# Substitutions in a minibinder against an Aminiphilus cupin domain-containing protein

The target is a cupin domain-containing protein from Aminiphilus.

Target sequence: MTGREVETSLRQAFFIPSQREGTSPGESETVTDSYVTKDASDIVEIFHPDRIPGLPYSLAEATVHAGKRTIPHVHTRSTEIYYFLSGRGTLALGKECHVVSPGVAALIPPETHHWVAAEETLRFLCVCCPPYDHAQTLLDEN

Starting binder: GNSSSSSDEDRRKLIRLLAILAEAVAGSDSAEELEAERERIREAARELGVPPEDVRFVEFLFDIFIREMEQ

All structures here are computed, so read every effect on binding as a prediction, not a measurement.

## R11E/L18T

The starting binder is the first template, meaning the best design so far. Its Arg11 forms a salt bridge with target Glu61, while its Leu18 touches target Leu59 and makes a backbone hydrogen bond to Tyr57. Judged against the template, R11E/L18T confers greatly diminished predicted binding.

The binder settles differently, with Thr18 scarcely reaching the target. Glu11 pairs with target Arg123 but sits near the negative Glu61, so repulsion and lost hydrophobic contact may both contribute.

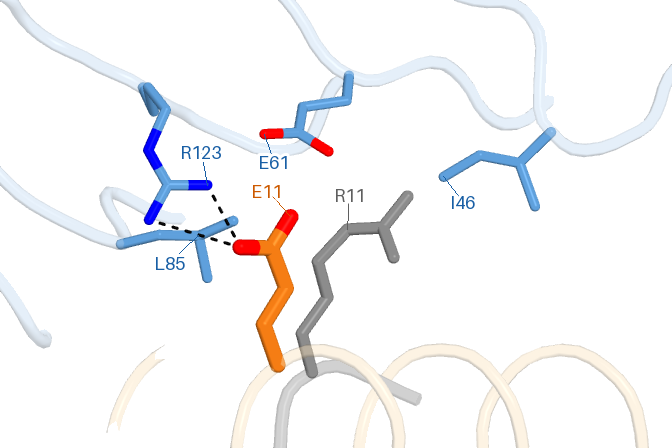
R11E beside target Ile46, Glu61, Leu85 and Arg123, with the old side chain gray, the new one orange and target residues blue. Each close-up shows one of several predicted models, with close polar atoms joined by dashes; some don't hold up in repeat predictions, and the text doesn't count them.

## L14E/A22N

In binder helix 1, Leu14 rests against target Tyr83 and Leu125, and Ala22 against target Phe47 and Tyr57. Put simply, L14E/A22N is predicted to make the binder stick far less tightly.

No reliable bound arrangement emerges. Burying polar groups against these largely hydrophobic patches is probably costly.

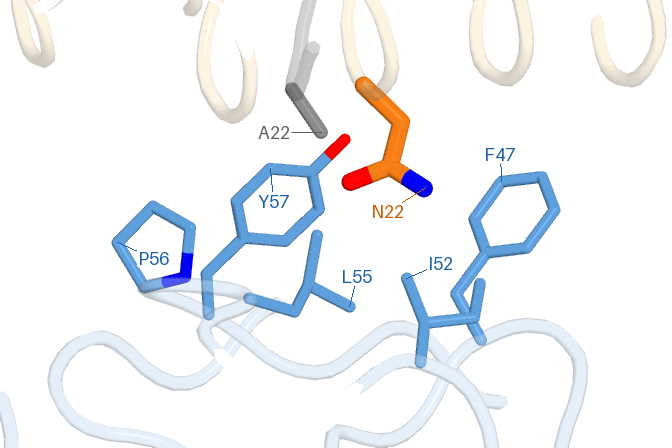
A22N near target Phe47, Leu55 and Tyr57.

## I15K/D54N/F60L

Binder Ile15 touches target Ile46 and Leu59. In helix 3, Asp54 hydrogen-bonds to target Tyr83, and Phe60 meets target Thr8, Phe14 and Ile16. I15K/D54N/F60L is expected to lower affinity sharply.

In the repositioned binder, Lys15 pairs with target Glu61 and Asn54 keeps the hydrogen bond, but Leu60 retains only target Phe14. The new salt bridge apparently cannot offset the lost packing.

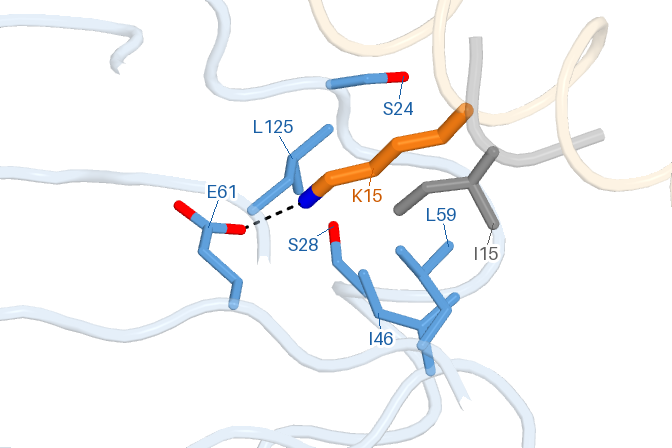
I15K near target Ile46, Leu59 and Glu61.

## L18F/A19G

Binder Leu18 and Ala19 lie against target Leu59 and Phe47, respectively. If L18F/A19G goes ahead, the template is predicted to remain the better binder.

Phe18 additionally reaches target Leu125 and Val127, but the backbone bond to target Tyr57 disappears and Gly19 only grazes Phe47. The larger ring may displace the binder, and glycine may weaken its helix.

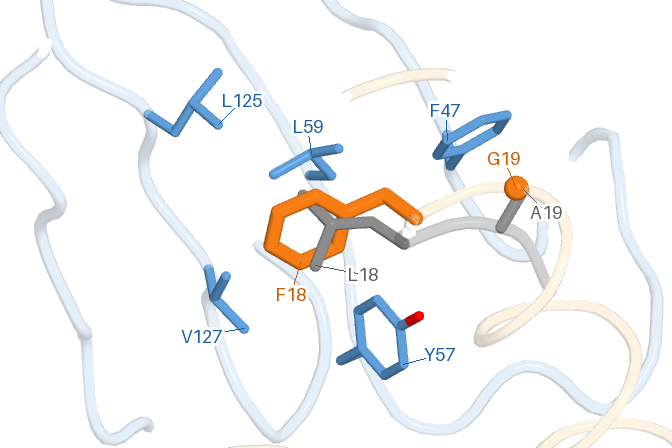
L18F/A19G near target Phe47, Leu59, Leu125 and Val127.

## R11K/L14Y/F60L

This mutant alters the binder's contacts with target Glu61 (Arg11), Tyr83 and Leu125 (Leu14), and Phe14 (Phe60). Carrying R11K/L14Y/F60L, the binder is severely impaired in predicted binding relative to the template.

Its placement is uncertain, so contacts offer no explanation. Even lysine, which keeps the charge, differs from arginine in reach and hydrogen bonding.

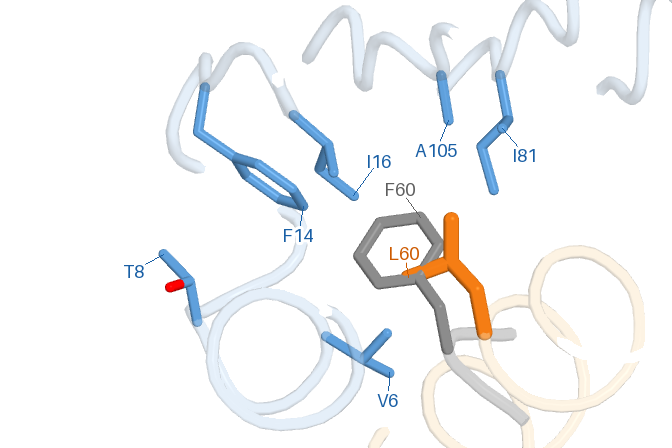
F60L near target Thr8, Phe14 and Ile16.

## A22I/E53D/F57I

Binder Ala22 faces target Phe47 and Tyr57, Glu53 hydrogen-bonds to the backbone of target Gln19, and Phe57 covers target Ile81, Tyr83 and Ala105. Judged against the template, A22I/E53D/F57I confers much weaker computed binding.

The complex cannot be modelled with confidence. Crowding at position 22, shorter reach at 53 and loss of the ring at 57 are all plausible causes.

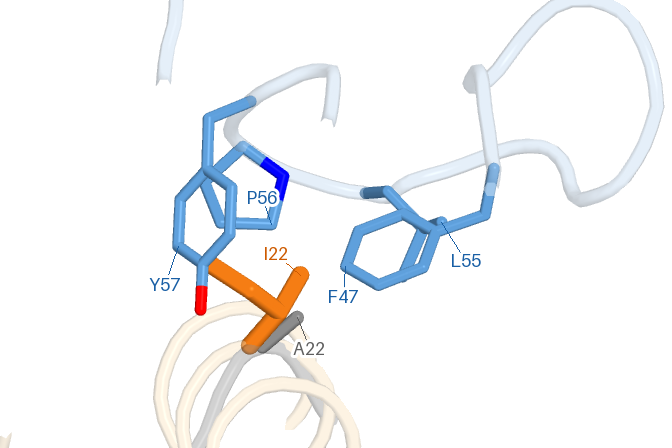
A22I laid onto the earlier pose, near target Phe47, Leu55, Pro56 and Tyr57.

## L18M/A22R/F65P

Binder Leu18, Ala22 and Phe65 all contact target Tyr57, and Phe65 also meets target Cys129. L18M/A22R/F65P is predicted to make the binder stick much less tightly.

There is no dependable structure to inspect. Proline may disrupt helix 3, and arginine may fit poorly in alanine's small hydrophobic site.

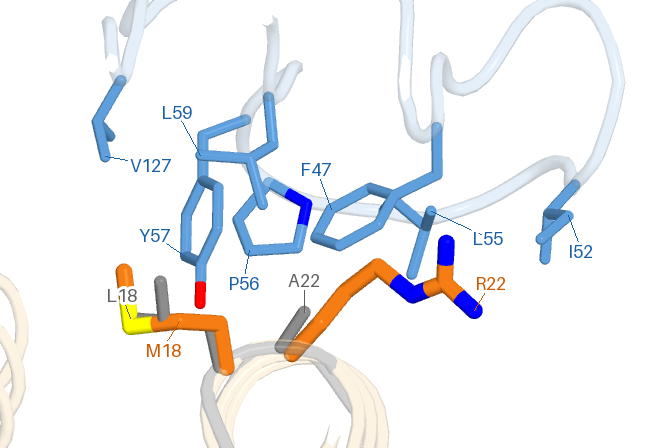
A22R and L18M laid onto the earlier pose, near target Phe47, Tyr57 and Leu59.

## D8M/R11Q/A22L

Binder Asp8 lies near the like-charged target Glu29, Arg11 pairs with target Glu61, and Ala22 adjoins target Phe47. D8M/R11Q/A22L is expected to lower affinity greatly.

The binding mode is unresolved. Any relief of repulsion is perhaps outweighed by neutralizing position 11 and enlarging position 22.

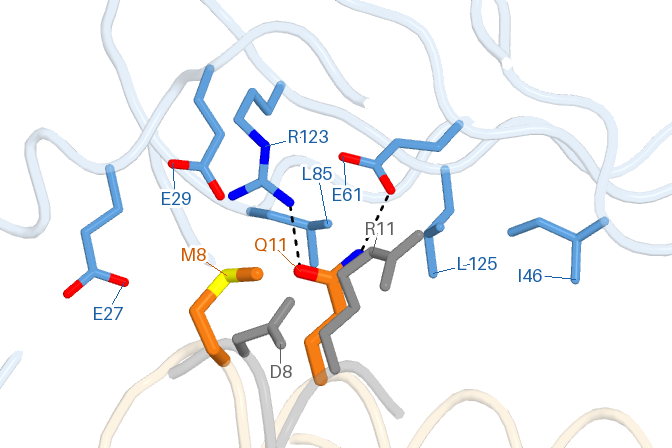
R11Q and D8M near target Glu29, Glu61 and Arg123.

## D8E/E53I/D54H

Binder Asp8 neighbors target Glu29, Glu53 contacts target Gln19, Arg20 and Tyr83, and Asp54 also bonds to that tyrosine. With D8E/E53I/D54H, the template is expected to stay the better binder.

Glu8 gains a salt bridge to target Arg123 and His54 holds Tyr83, but Ile53 trades its hydrogen bonds for contact with target Ile16. The binder moves, and contacts lost at its Phe60 and Ile64 may add to the cost.

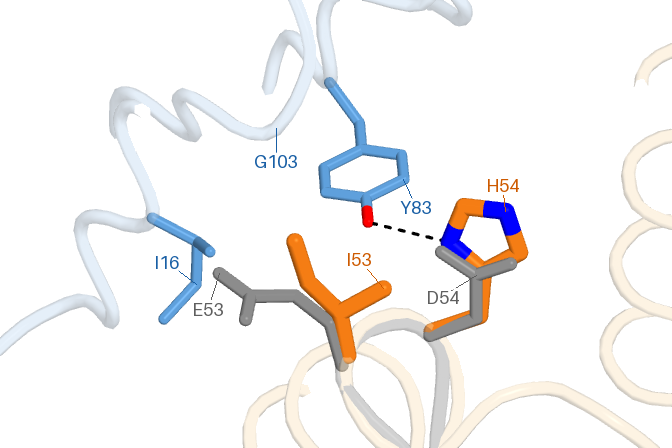
E53I and D54H near target Ile16, Tyr83 and Gly103, with the old binder laid onto the new pose.

## S7D/R56K

Binder Ser7 has no consistent partner, and Arg56 only brushes target Gln19. Carrying S7D/R56K, the binder is essentially unchanged in predicted binding, and the template stays.

Neither new residue engages the target steadily, which probably explains the tolerance. The salt bridge from binder Arg67 to target Glu7 disappears at little apparent cost.

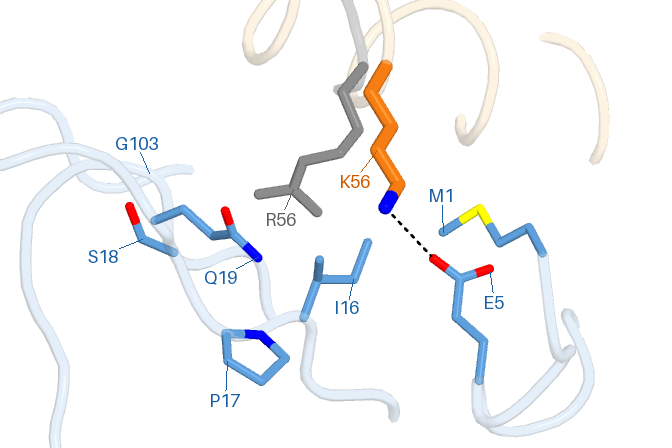
R56K near target Ile16, Ser18 and Gln19.

## F60Y/I64F

Binder Phe60 touches target Thr8, Phe14 and Ile16, while Ile64 touches target Thr8 and Leu10. Judged against the template, F60Y/I64F confers improved predicted binding, and this mutant becomes the template.

Tyr60 now meets target Leu10 and Ile81, and Phe64 spreads across Thr79, Ile81, Leu107 and Cys129 on the target's strands. Binder Ala26 gains target Gly54 and Leu55, although helix 1 loses its backbone bonds to target Tyr57. Covering the mostly hydrophobic strands probably helps, but neither substitution is tested alone.

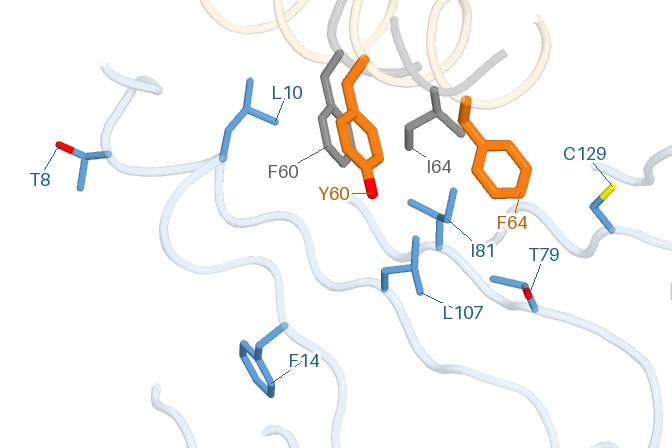
F60Y/I64F near target Leu10, Thr79, Ile81, Leu107 and Cys129.

## Y60S/F64T

The template's Tyr60 and Phe64 both lean on target Ile81. Put simply, Y60S/F64T is predicted to loosen the binder's hold greatly.

Neither small polar residue keeps a lasting contact, and as the binder moves its Leu61 also leaves Ile81. This patch appears to need bulky side chains.

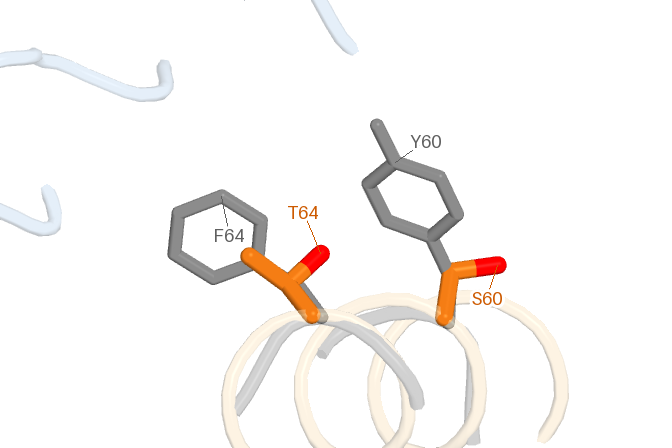
Y60S/F64T, with the old binder laid onto the new pose.

## F57L/Y60H

Binder Phe57 spans target Ile81, Tyr83 and Ala105, and Tyr60 spans target Leu10 and Ile81. F57L/Y60H is expected to cut affinity steeply.

In an altered pose, Leu57 keeps only target Tyr83 and His60 only target Leu10. Both withdraw from Ile81, again suggesting that covering it matters.

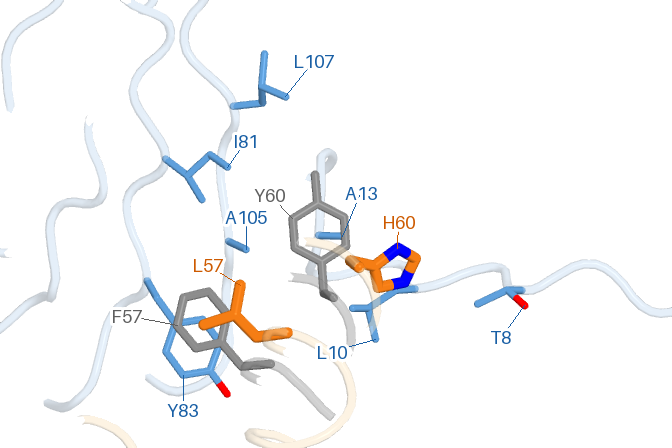
F57L/Y60H near target Leu10, Ile81, Tyr83 and Ala105.

## L14W/Y60F

Binder Leu14 contacts target Tyr83 and Leu125, while Tyr60 contacts target Leu10 and Ile81. If L14W/Y60F goes ahead, the template is predicted to be by far the better binder.

Trp14 adds target Leu85, and Phe60 meets target Phe14, Ile16 and Ile81. These contacts do not explain the decline, though tryptophan may be too bulky to fit without strain.

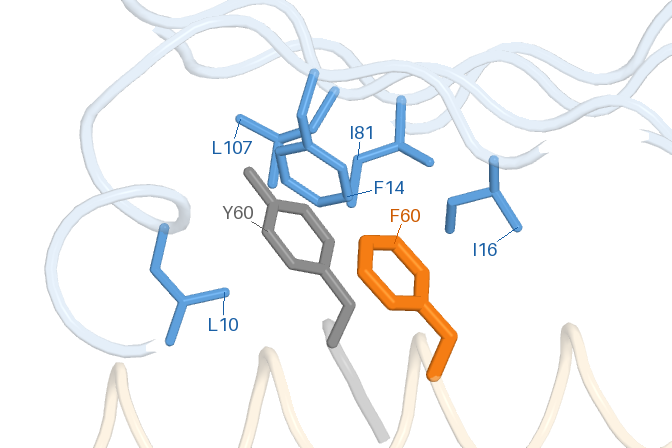
Y60F near target Leu10, Phe14, Ile16 and Ile81.

## R11N/A22W

Binder Arg11 pairs with target Glu61, and Ala22 touches target Phe47. Carrying R11N/A22W, the binder is heavily impaired in modelled binding.

Trp22 reaches target Phe47, Leu55, Tyr57, Leu59 and Val127, yet Asn11 loses the salt bridge and binder Ala26 leaves the target loop. Those losses, or crowding by tryptophan, may outweigh the added contact.

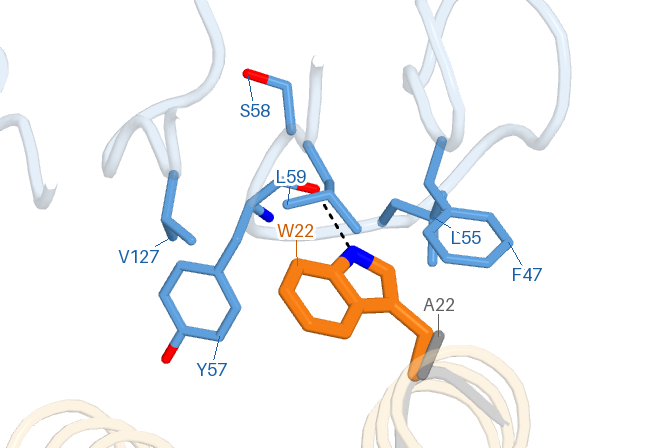
A22W near target Phe47, Tyr57 and Leu59, with the old binder laid onto the new pose.

## R11V/L18I/E23R

Binder Arg11 contacts target Glu61 and Leu85, Leu18 meets target Leu59, and Glu23 has no regular partner. Against the template, R11V/L18I/E23R confers diminished predicted binding.

Ile18 adds target Phe47 and Tyr57, Arg23 stays unengaged, and Val11 keeps only Leu85. Losing the Glu61 salt bridge, along with loop contacts from binder Val25 and Ala26, is a likely cause.

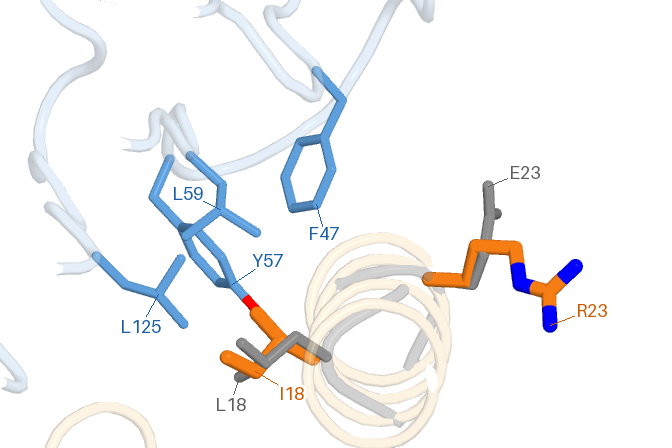
L18I and E23R near target Phe47, Tyr57 and Leu59, with the old binder laid onto the new pose.

## I15L/A26L/E53R

Binder Ile15 touches target Ile46 and Leu125, and Ala26 touches target Gly54 and Leu55. Binder Glu53 meets target Gly103 and bonds through its backbone to Tyr83. I15L/A26L/E53R is predicted to make the binder stick more tightly, and this mutant becomes the template.

Arg53 keeps those contacts and adds target Pro102, Leu26 sets a larger side chain against the same loop residues, and Leu15 makes only glancing contact. Better loop coverage may explain the gain, though the contributions cannot be separated.

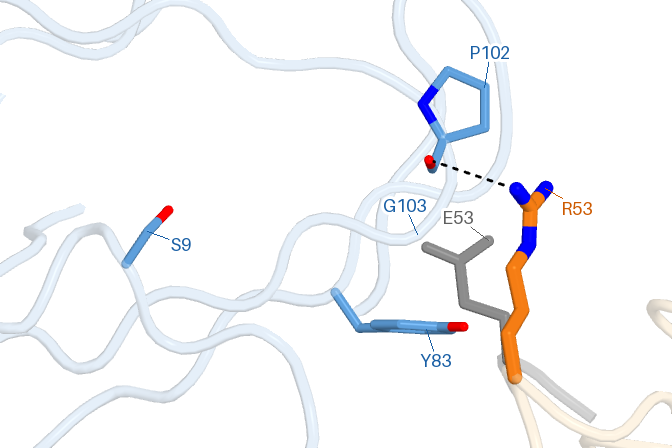
E53R near target Tyr83, Pro102 and Gly103.

## G27E/D54H/Y60F

Binder Gly27 lacks a stable contact, Asp54 hydrogen-bonds to target Tyr83, and Tyr60 now touches target Val6 and Ile81. G27E/D54H/Y60F is expected to leave affinity about intact, so the template stays.

Glu27 remains unengaged, His54 preserves the hydrogen bond, and Phe60 covers target Ile81 and Leu107. The replacements seem to do much the same jobs as before.

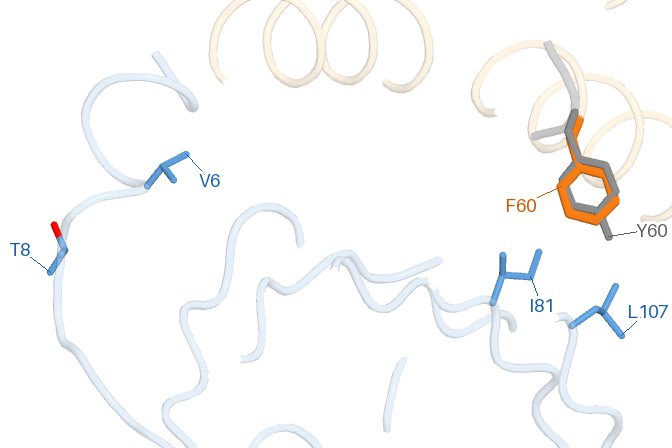
Y60F near target Val6, Thr8, Ile81 and Leu107.

## I15L/A26L/E53R/F60Y/I64F and what the target wants

The best design overall carries these five substitutions. Its interface is modelled confidently, and it is predicted to bind better than the starting binder.

Final binder: GNSSSSSDEDRRKLLRLLAILAEAVLGSDSAEELEAERERIREAARELGVPPRDVRFVEYLFDFFIREMEQ

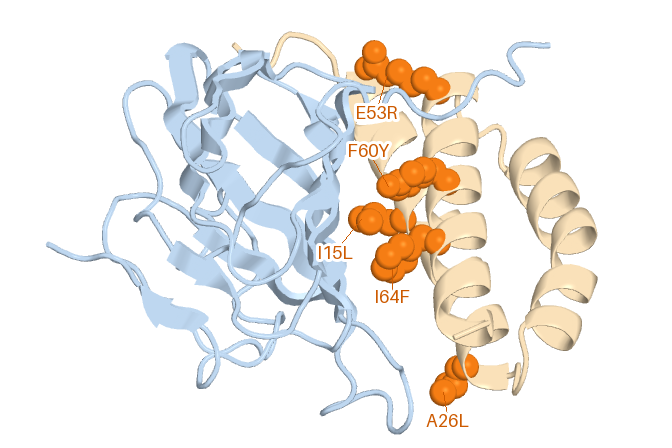
The final complex, with the target pale blue, the binder pale orange and side chains that differ from the start as orange spheres.

In binder helix 3, the predictions favor aromatic coverage of the strands around target Ile81: Phe57, tyrosine or phenylalanine at 60, and Phe64, supported by Leu61. Binder position 54 accepts aspartate or histidine as a hydrogen-bond partner for target Tyr83, and arginine at 53 suits the loop at target Pro102.

In helix 1, they favor Arg11 opposite target Glu61, leucines at 14 and 18 against hydrophobic strand residues, alanines at 19 and 22 against target Phe47, and Val25 and Leu26 along the target loop from Gly54 to Tyr57.

They argue against replacing binder Arg11, enlarging Ala22, putting charged or bulky residues at 14, or shrinking the aromatics at 57, 60 and 64. Because every mutant combines substitutions, these preferences are inferred from recurring patterns and are not isolated effects.